# A nanobody interface on lysozyme M1

A tyrosine on a loop of lysozyme M1, a 1,4-beta-N-acetylmuramidase from Eubacteriales, touches both CDR2 and CDR3 of the starting nanobody. Its ring offers a flat packing surface among other aromatic and charged side chains.

Target sequence: MRGIDISQFQGNVNFSKVKKSGIEFVMIRAGFGRYETQRDPYFERNYKAAKAAGFHVGAYWYSYAQSVDDAKQEAKVCMKIINGKQFDFPIFFDLEERSQFAKGRDHCDGLVKAFCGELEKNGWFAGLYISRSPLQTYISPTVAKRYALWVAEYGSRCNYGGSYGIWQYSSTGRVSGISGNVDLDVSSVDYPSVIRKGGFNGYAKGSDKKSVDTLAREVLSGKWGNGAERKKRLTAAGYDYAKVQKRVNELLR

Starting nanobody: EVQLVESGGGLVQPGGSLTLSCAASGFTFSFYSMAWYRQAPGKKRELVAGITVDGYTVYADSVKGRFTISRDNAKNSVYLQMNSLRAEDTAVYYCAAREPGRRRREGEYDYWGQGTLVTVSS

Every statement about binding rests on a prediction, with structures and outcomes alike computed rather than measured. Each candidate changes the binder and is compared with the parent sequence, the best design so far. Numbering is sequential along each chain and follows no antibody scheme.

## The surface around target Phe32 and Tyr64

Candidate 1 changes phenylalanine 31 to aspartate, threonine 52 to serine and arginine 98 to tyrosine, and ranks far lower. In the parent sequence, Phe31 of CDR1 rests on target Phe32 and Pro41, Thr52 of CDR2 meets target Tyr64, and Arg98 of CDR3 pairs with target Glu97. The candidate has no reliable placement, so the loss cannot be traced to a particular contact.

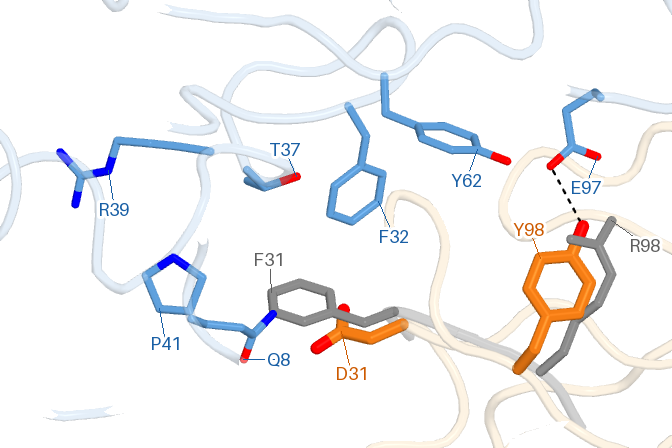
Phenylalanine 31 to aspartate and arginine 98 to tyrosine, with old side chains gray, new ones orange, and target residues including Phe32, Pro41 and Glu97 blue. In every panel, a dashed line is a polar contact in that particular model; a bond that most other predictions lack is treated as absent in the text.

Candidate 2, serine 33 to methionine with valine 53 to phenylalanine, gives a large predicted loss. Binder Ser33 only grazes target Tyr64, while Val53 lies against target Phe32 and Tyr64. Two larger side chains may crowd these rings, but the modelled complex is too uncertain to show it.

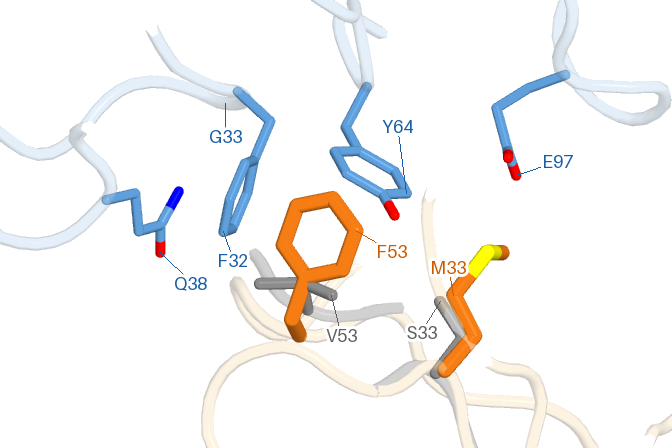
Valine 53 to phenylalanine and serine 33 to methionine, overlaid on the parent pose with target Phe32, Tyr64 and Glu97.

Candidate 3 changes threonine 52 to tryptophan and glutamate 99 to valine. It ranks far lower. The original residues contact target Tyr64 and Phe9, respectively. An indole may be too large for the threonine's space, although no dependable pose supports this inference.

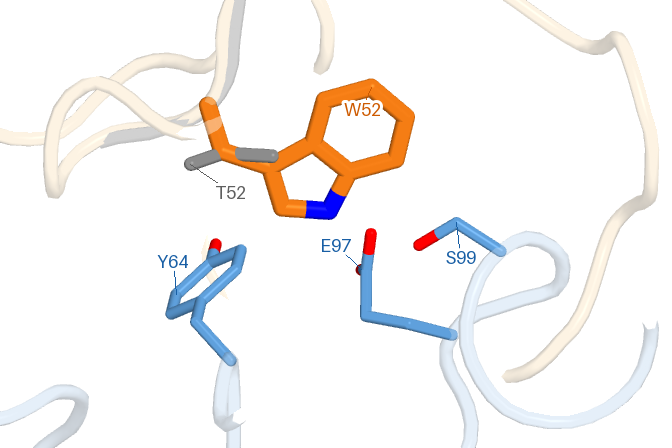
Threonine 52 to tryptophan, overlaid on the parent pose with target Tyr64, Glu97 and Ser99.

## The charged margins

Candidate 4 changes aspartate 54 to asparagine and arginine 103 to tyrosine, ranks higher, and becomes the parent sequence. Asp54 of CDR2 has a salt bridge and hydrogen bonds with target Arg34, but lies near the like charge of target Glu74. Neutral Asn54 keeps only a hydrogen bond to target Gln38. In CDR3, position 103 loses its contact with target Tyr154.

Elsewhere, binder Tyr56 gives up hydrogen bonds to target Arg34 and Asp70, while binder Glu99 gains one to target Gln8 and a salt bridge with target Arg29. Relief of charge repulsion may contribute to the gain, but neither change is tested alone.

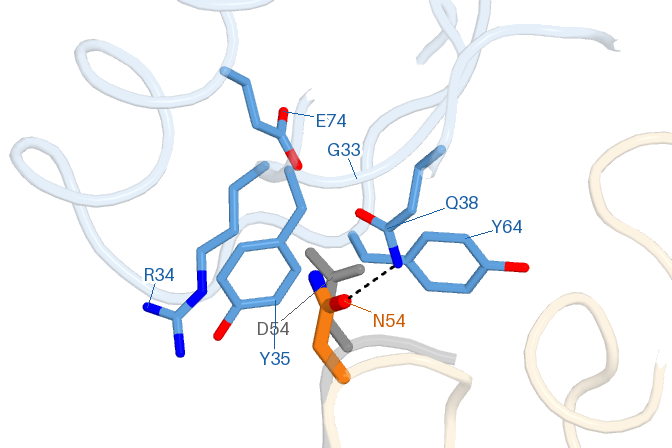
Aspartate 54 to asparagine, with target Arg34, Gln38 and Glu74.

Candidate 5 combines serine 33 to glycine, tyrosine 56 to threonine and glutamate 106 to alanine, for a large predicted loss. Gly33 no longer brushes target Tyr64, and Thr56 reaches target Gln66 but loses Ser99. CDR3 forfeits salt bridges from Glu106 to target Arg98 and from Arg104 to target Glu96, which plausibly accounts for some of the drop.

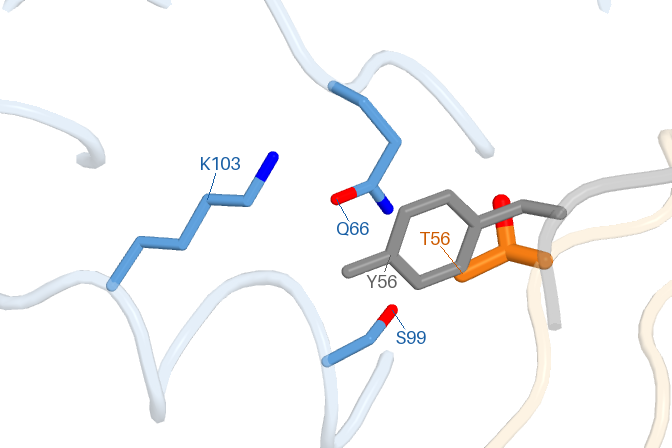
Tyrosine 56 to threonine, with target Gln66, Ser99 and Lys103.

Candidate 6 changes asparagine 54 to aspartate, tyrosine 103 to serine and glycine 107 to aspartate, and ranks lower. In a shifted pose, Asp54 regains target Arg34 along with the nearby charge of target Glu74. Ser103 skims target Glu96, Asp107 pairs with target Arg98, and binder Arg98 pairs with target Glu97. Binder Glu99, however, loses target Gln8 and Arg29. New salt bridges evidently do not guarantee a predicted gain.

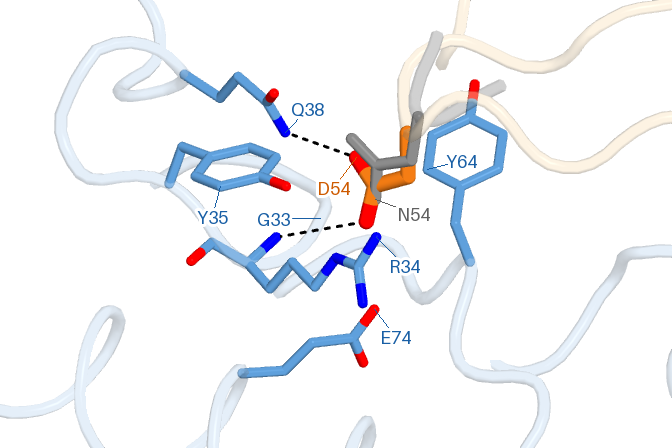
Asparagine 54 to aspartate, with target Arg34, Tyr64 and Glu74.

## CDR2 and CDR3 at the aromatic patch

With valine 53 to methionine, arginine 102 to valine and arginine 104 to asparagine, candidate 7 ranks far lower. In the parent sequence, Val53 meets target Phe32 and Tyr64, and Arg102 lies against target Phe9. Binder Arg104 pairs with target Glu96 and hydrogen-bonds to target Tyr129 and Tyr154. Shorter, neutral replacements for the arginines may not sustain these contacts, though the candidate cannot be placed reliably.

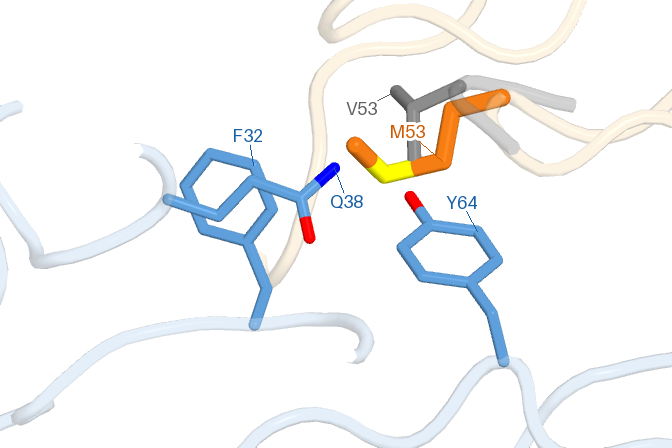
Valine 53 to methionine, with target Phe32, Gln38 and Tyr64.

Candidate 8 changes tyrosine 56 to glycine and proline 100 to alanine. The result is a predicted gain, and both changes carry forward. Gly56 has only marginal contact with target Gln66 and Ser99, while Ala100 keeps target Phe32 and Tyr64 but loses Tyr62. As the pose shifts, the backbone hydrogen bond to target Arg29 passes from binder position 100 to Gly101.

Binder Asn54 now reaches target Tyr64, and binder Val58 reaches target Arg98. In exchange, binder Phe31 leaves target Pro41, and binder Glu99 loses its packing against target Gln8 and its salt bridge with Arg29. Smaller, more flexible residues may let the loops settle differently.

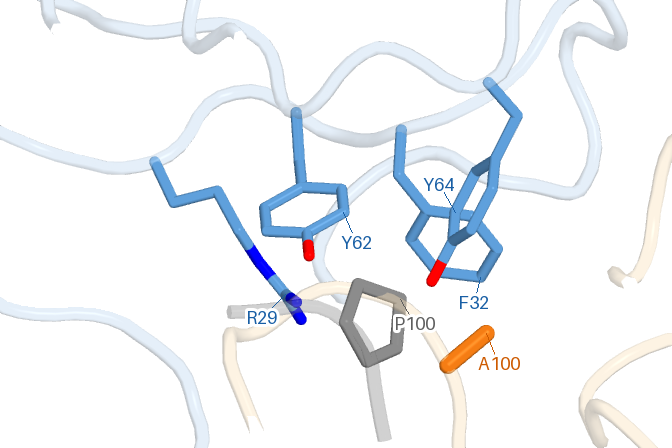
Proline 100 to alanine, with target Arg29, Phe32, Tyr62 and Tyr64.

## CDR1 and its neighbouring loops

Candidate 9, serine 33 to methionine with valine 53 to proline, ranks lower. Met33 grazes target Glu97 instead of Tyr64, and Pro53 retains target Tyr64 but loses Phe32. Binder Phe31 gains contact with target Gln38, which may not make up for the reduced cover of target Phe32.

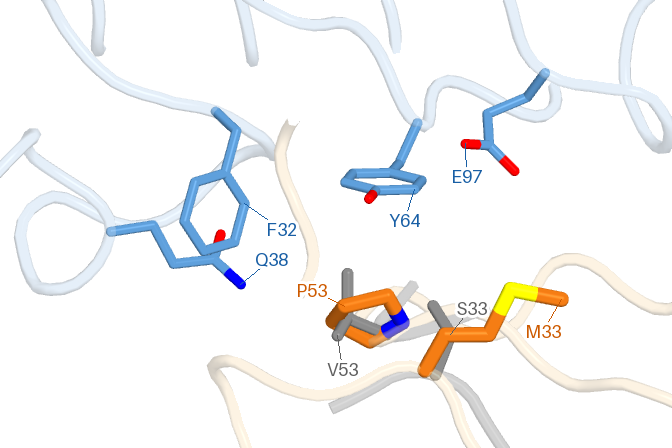
Valine 53 to proline and serine 33 to methionine, with target Phe32, Tyr64 and Glu97.

Candidate 10 changes glutamate 99 to isoleucine, alanine 100 to tyrosine and arginine 102 to tryptophan. A large predicted loss follows. In the parent sequence, Glu99 and Arg102 contact target Phe9, Arg102 also forms a backbone hydrogen bond to target Tyr62, and Ala100 sits against target Phe32 and Tyr64. The new rings may not fit here, but no trustworthy pose emerges.

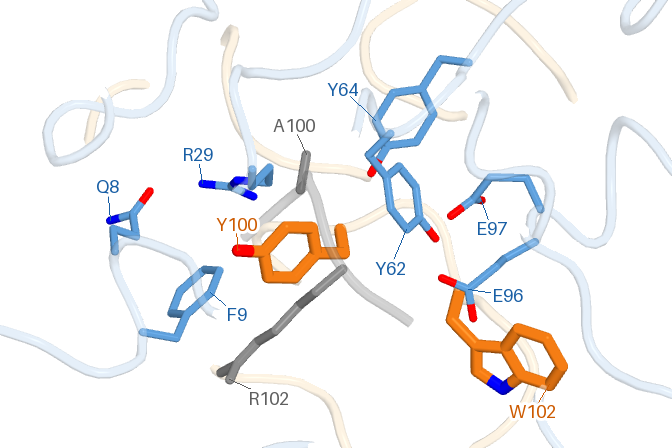
Alanine 100 to tyrosine and arginine 102 to tryptophan, overlaid on the parent pose with target Phe9, Tyr62 and Tyr64.

Candidate 11 combines phenylalanine 31 to aspartate, serine 33 to methionine and valine 53 to proline. It ranks higher and becomes the parent sequence. Where Phe31 makes only glancing contacts, Asp31 rests on target Phe32 and hydrogen-bonds to target Gln38. Met33 and Pro53 both lie against target Tyr64. Binder Asn54 gains hydrogen bonds to target Asp70, Glu74 and the Tyr64 backbone, while binder Arg102 loses its bond to target Tyr62.

Only Asp31 separates this sequence from candidate 9, so it earns the credit in this setting, perhaps by restoring contact with target Phe32 while adding a polar anchor. The same change appears in candidate 1, so it does not ensure a gain in every background.

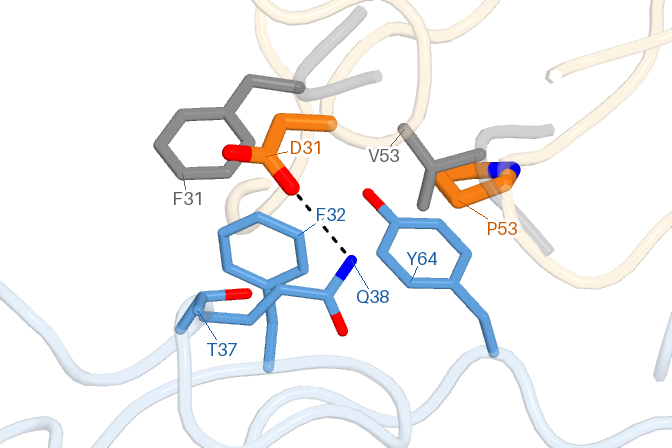
Phenylalanine 31 to aspartate and valine 53 to proline, with target Phe32, Gln38 and Tyr64.

## CDR3 along target Phe9 and Arg29

Candidate 12 changes threonine 52 to methionine, glutamate 99 to asparagine and alanine 100 to methionine, and ranks far lower. Binder Thr52 and Ala100 both abut target Tyr64, and Glu99 meets target Phe9. The longer methionines may overfill the space, although their placement is unresolved.

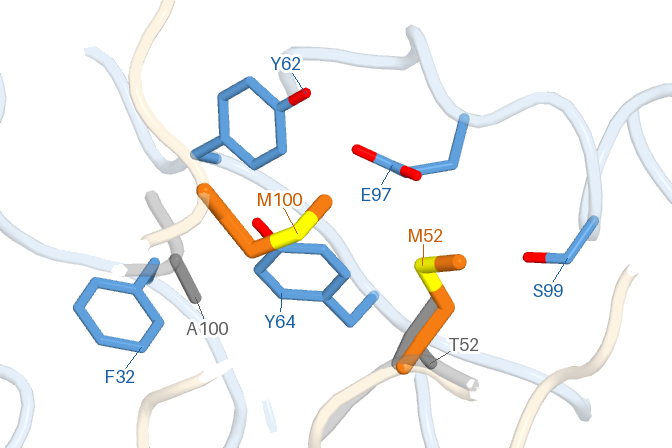
Alanine 100 to methionine and threonine 52 to methionine, overlaid on the parent pose with target Phe32, Tyr62 and Tyr64.

In candidate 13, arginine 102 to isoleucine and glutamate 106 to aspartate bring a large predicted loss. Binder Arg102 lies against target Phe9, and Glu106 pairs with target Arg98. Aspartate keeps the charge but shortens the reach, while isoleucine gives up both charge and length. Either could matter, and the uncertain pose does not distinguish them.

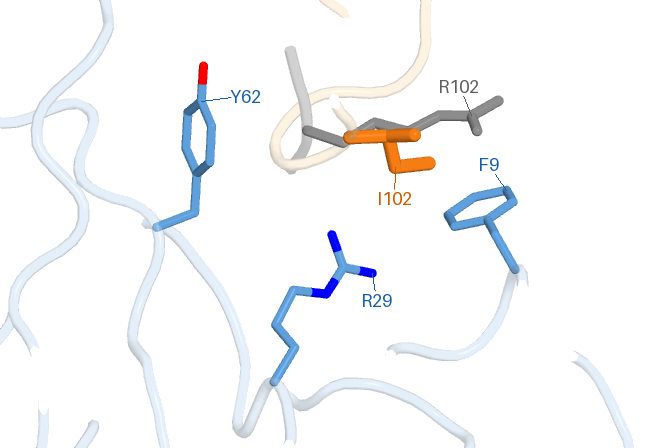
Arginine 102 to isoleucine, with target Phe9, Arg29 and Tyr62.

Candidate 14, glycine 56 to threonine with glycine 101 to tryptophan, ranks far lower. Binder Gly56 hardly meets the target, whereas the Gly101 backbone hydrogen-bonds to target Arg29 and Tyr64. Tryptophan could obstruct that close approach, but there is no reliable pose, and Thr56 may share responsibility.

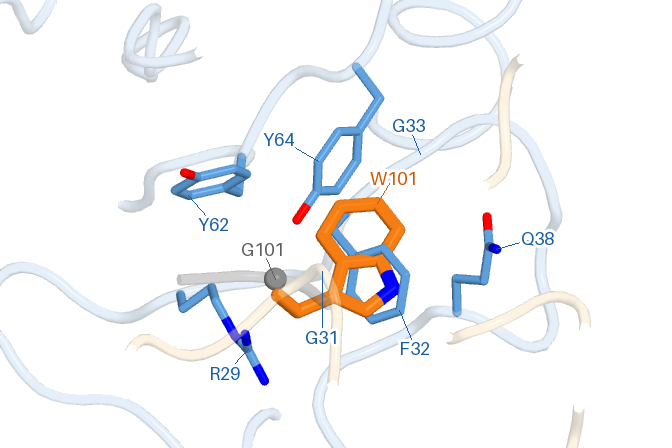
Glycine 101 to tryptophan, overlaid on the parent pose with target Arg29, Phe32 and Tyr64.

## The whole interface

Candidate 11 is the best overall, ranking far higher than the start with a confidently predicted interface. It carries the new residues Asp31, Met33, Pro53, Asn54, Gly56, Ala100 and Tyr103.

Final nanobody: EVQLVESGGGLVQPGGSLTLSCAASGFTFSDYMMAWYRQAPGKKRELVAGITPNGGTVYADSVKGRFTISRDNAKNSVYLQMNSLRAEDTAVYYCAAREAGRYRREGEYDYWGQGTLVTVSS

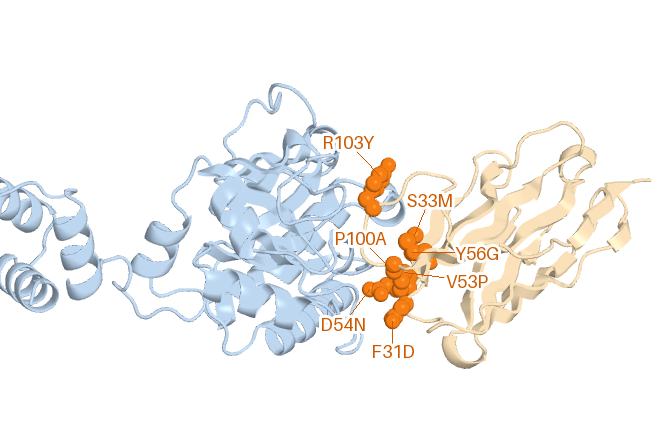
The final complex, with the target pale blue, the binder pale orange and side chains that differ from the start as orange spheres.

The predictions favor a binder that surrounds target Tyr64 with Met33 and the compact Thr52, Pro53 and Ala100. Alongside Met33 and Pro53, they favor aspartate at 31 for target Phe32 and Gln38. A neutral hydrogen-bond donor at 54 appears to suit target Asp70 and Glu74, and glycine at 101 presents its backbone to target Arg29 and Tyr64. Long side chains serve the margins, with binder Glu99 and Arg102 against target Phe9 and binder Glu106 paired with target Arg98, which binder Val58 also touches.

The predictions disfavor bulky residues at binder positions 52, 53, 100 and 101, and shorter ones at 99, 102, 104 and 106. Because these changes are tested only in combinations, each caution remains an inference.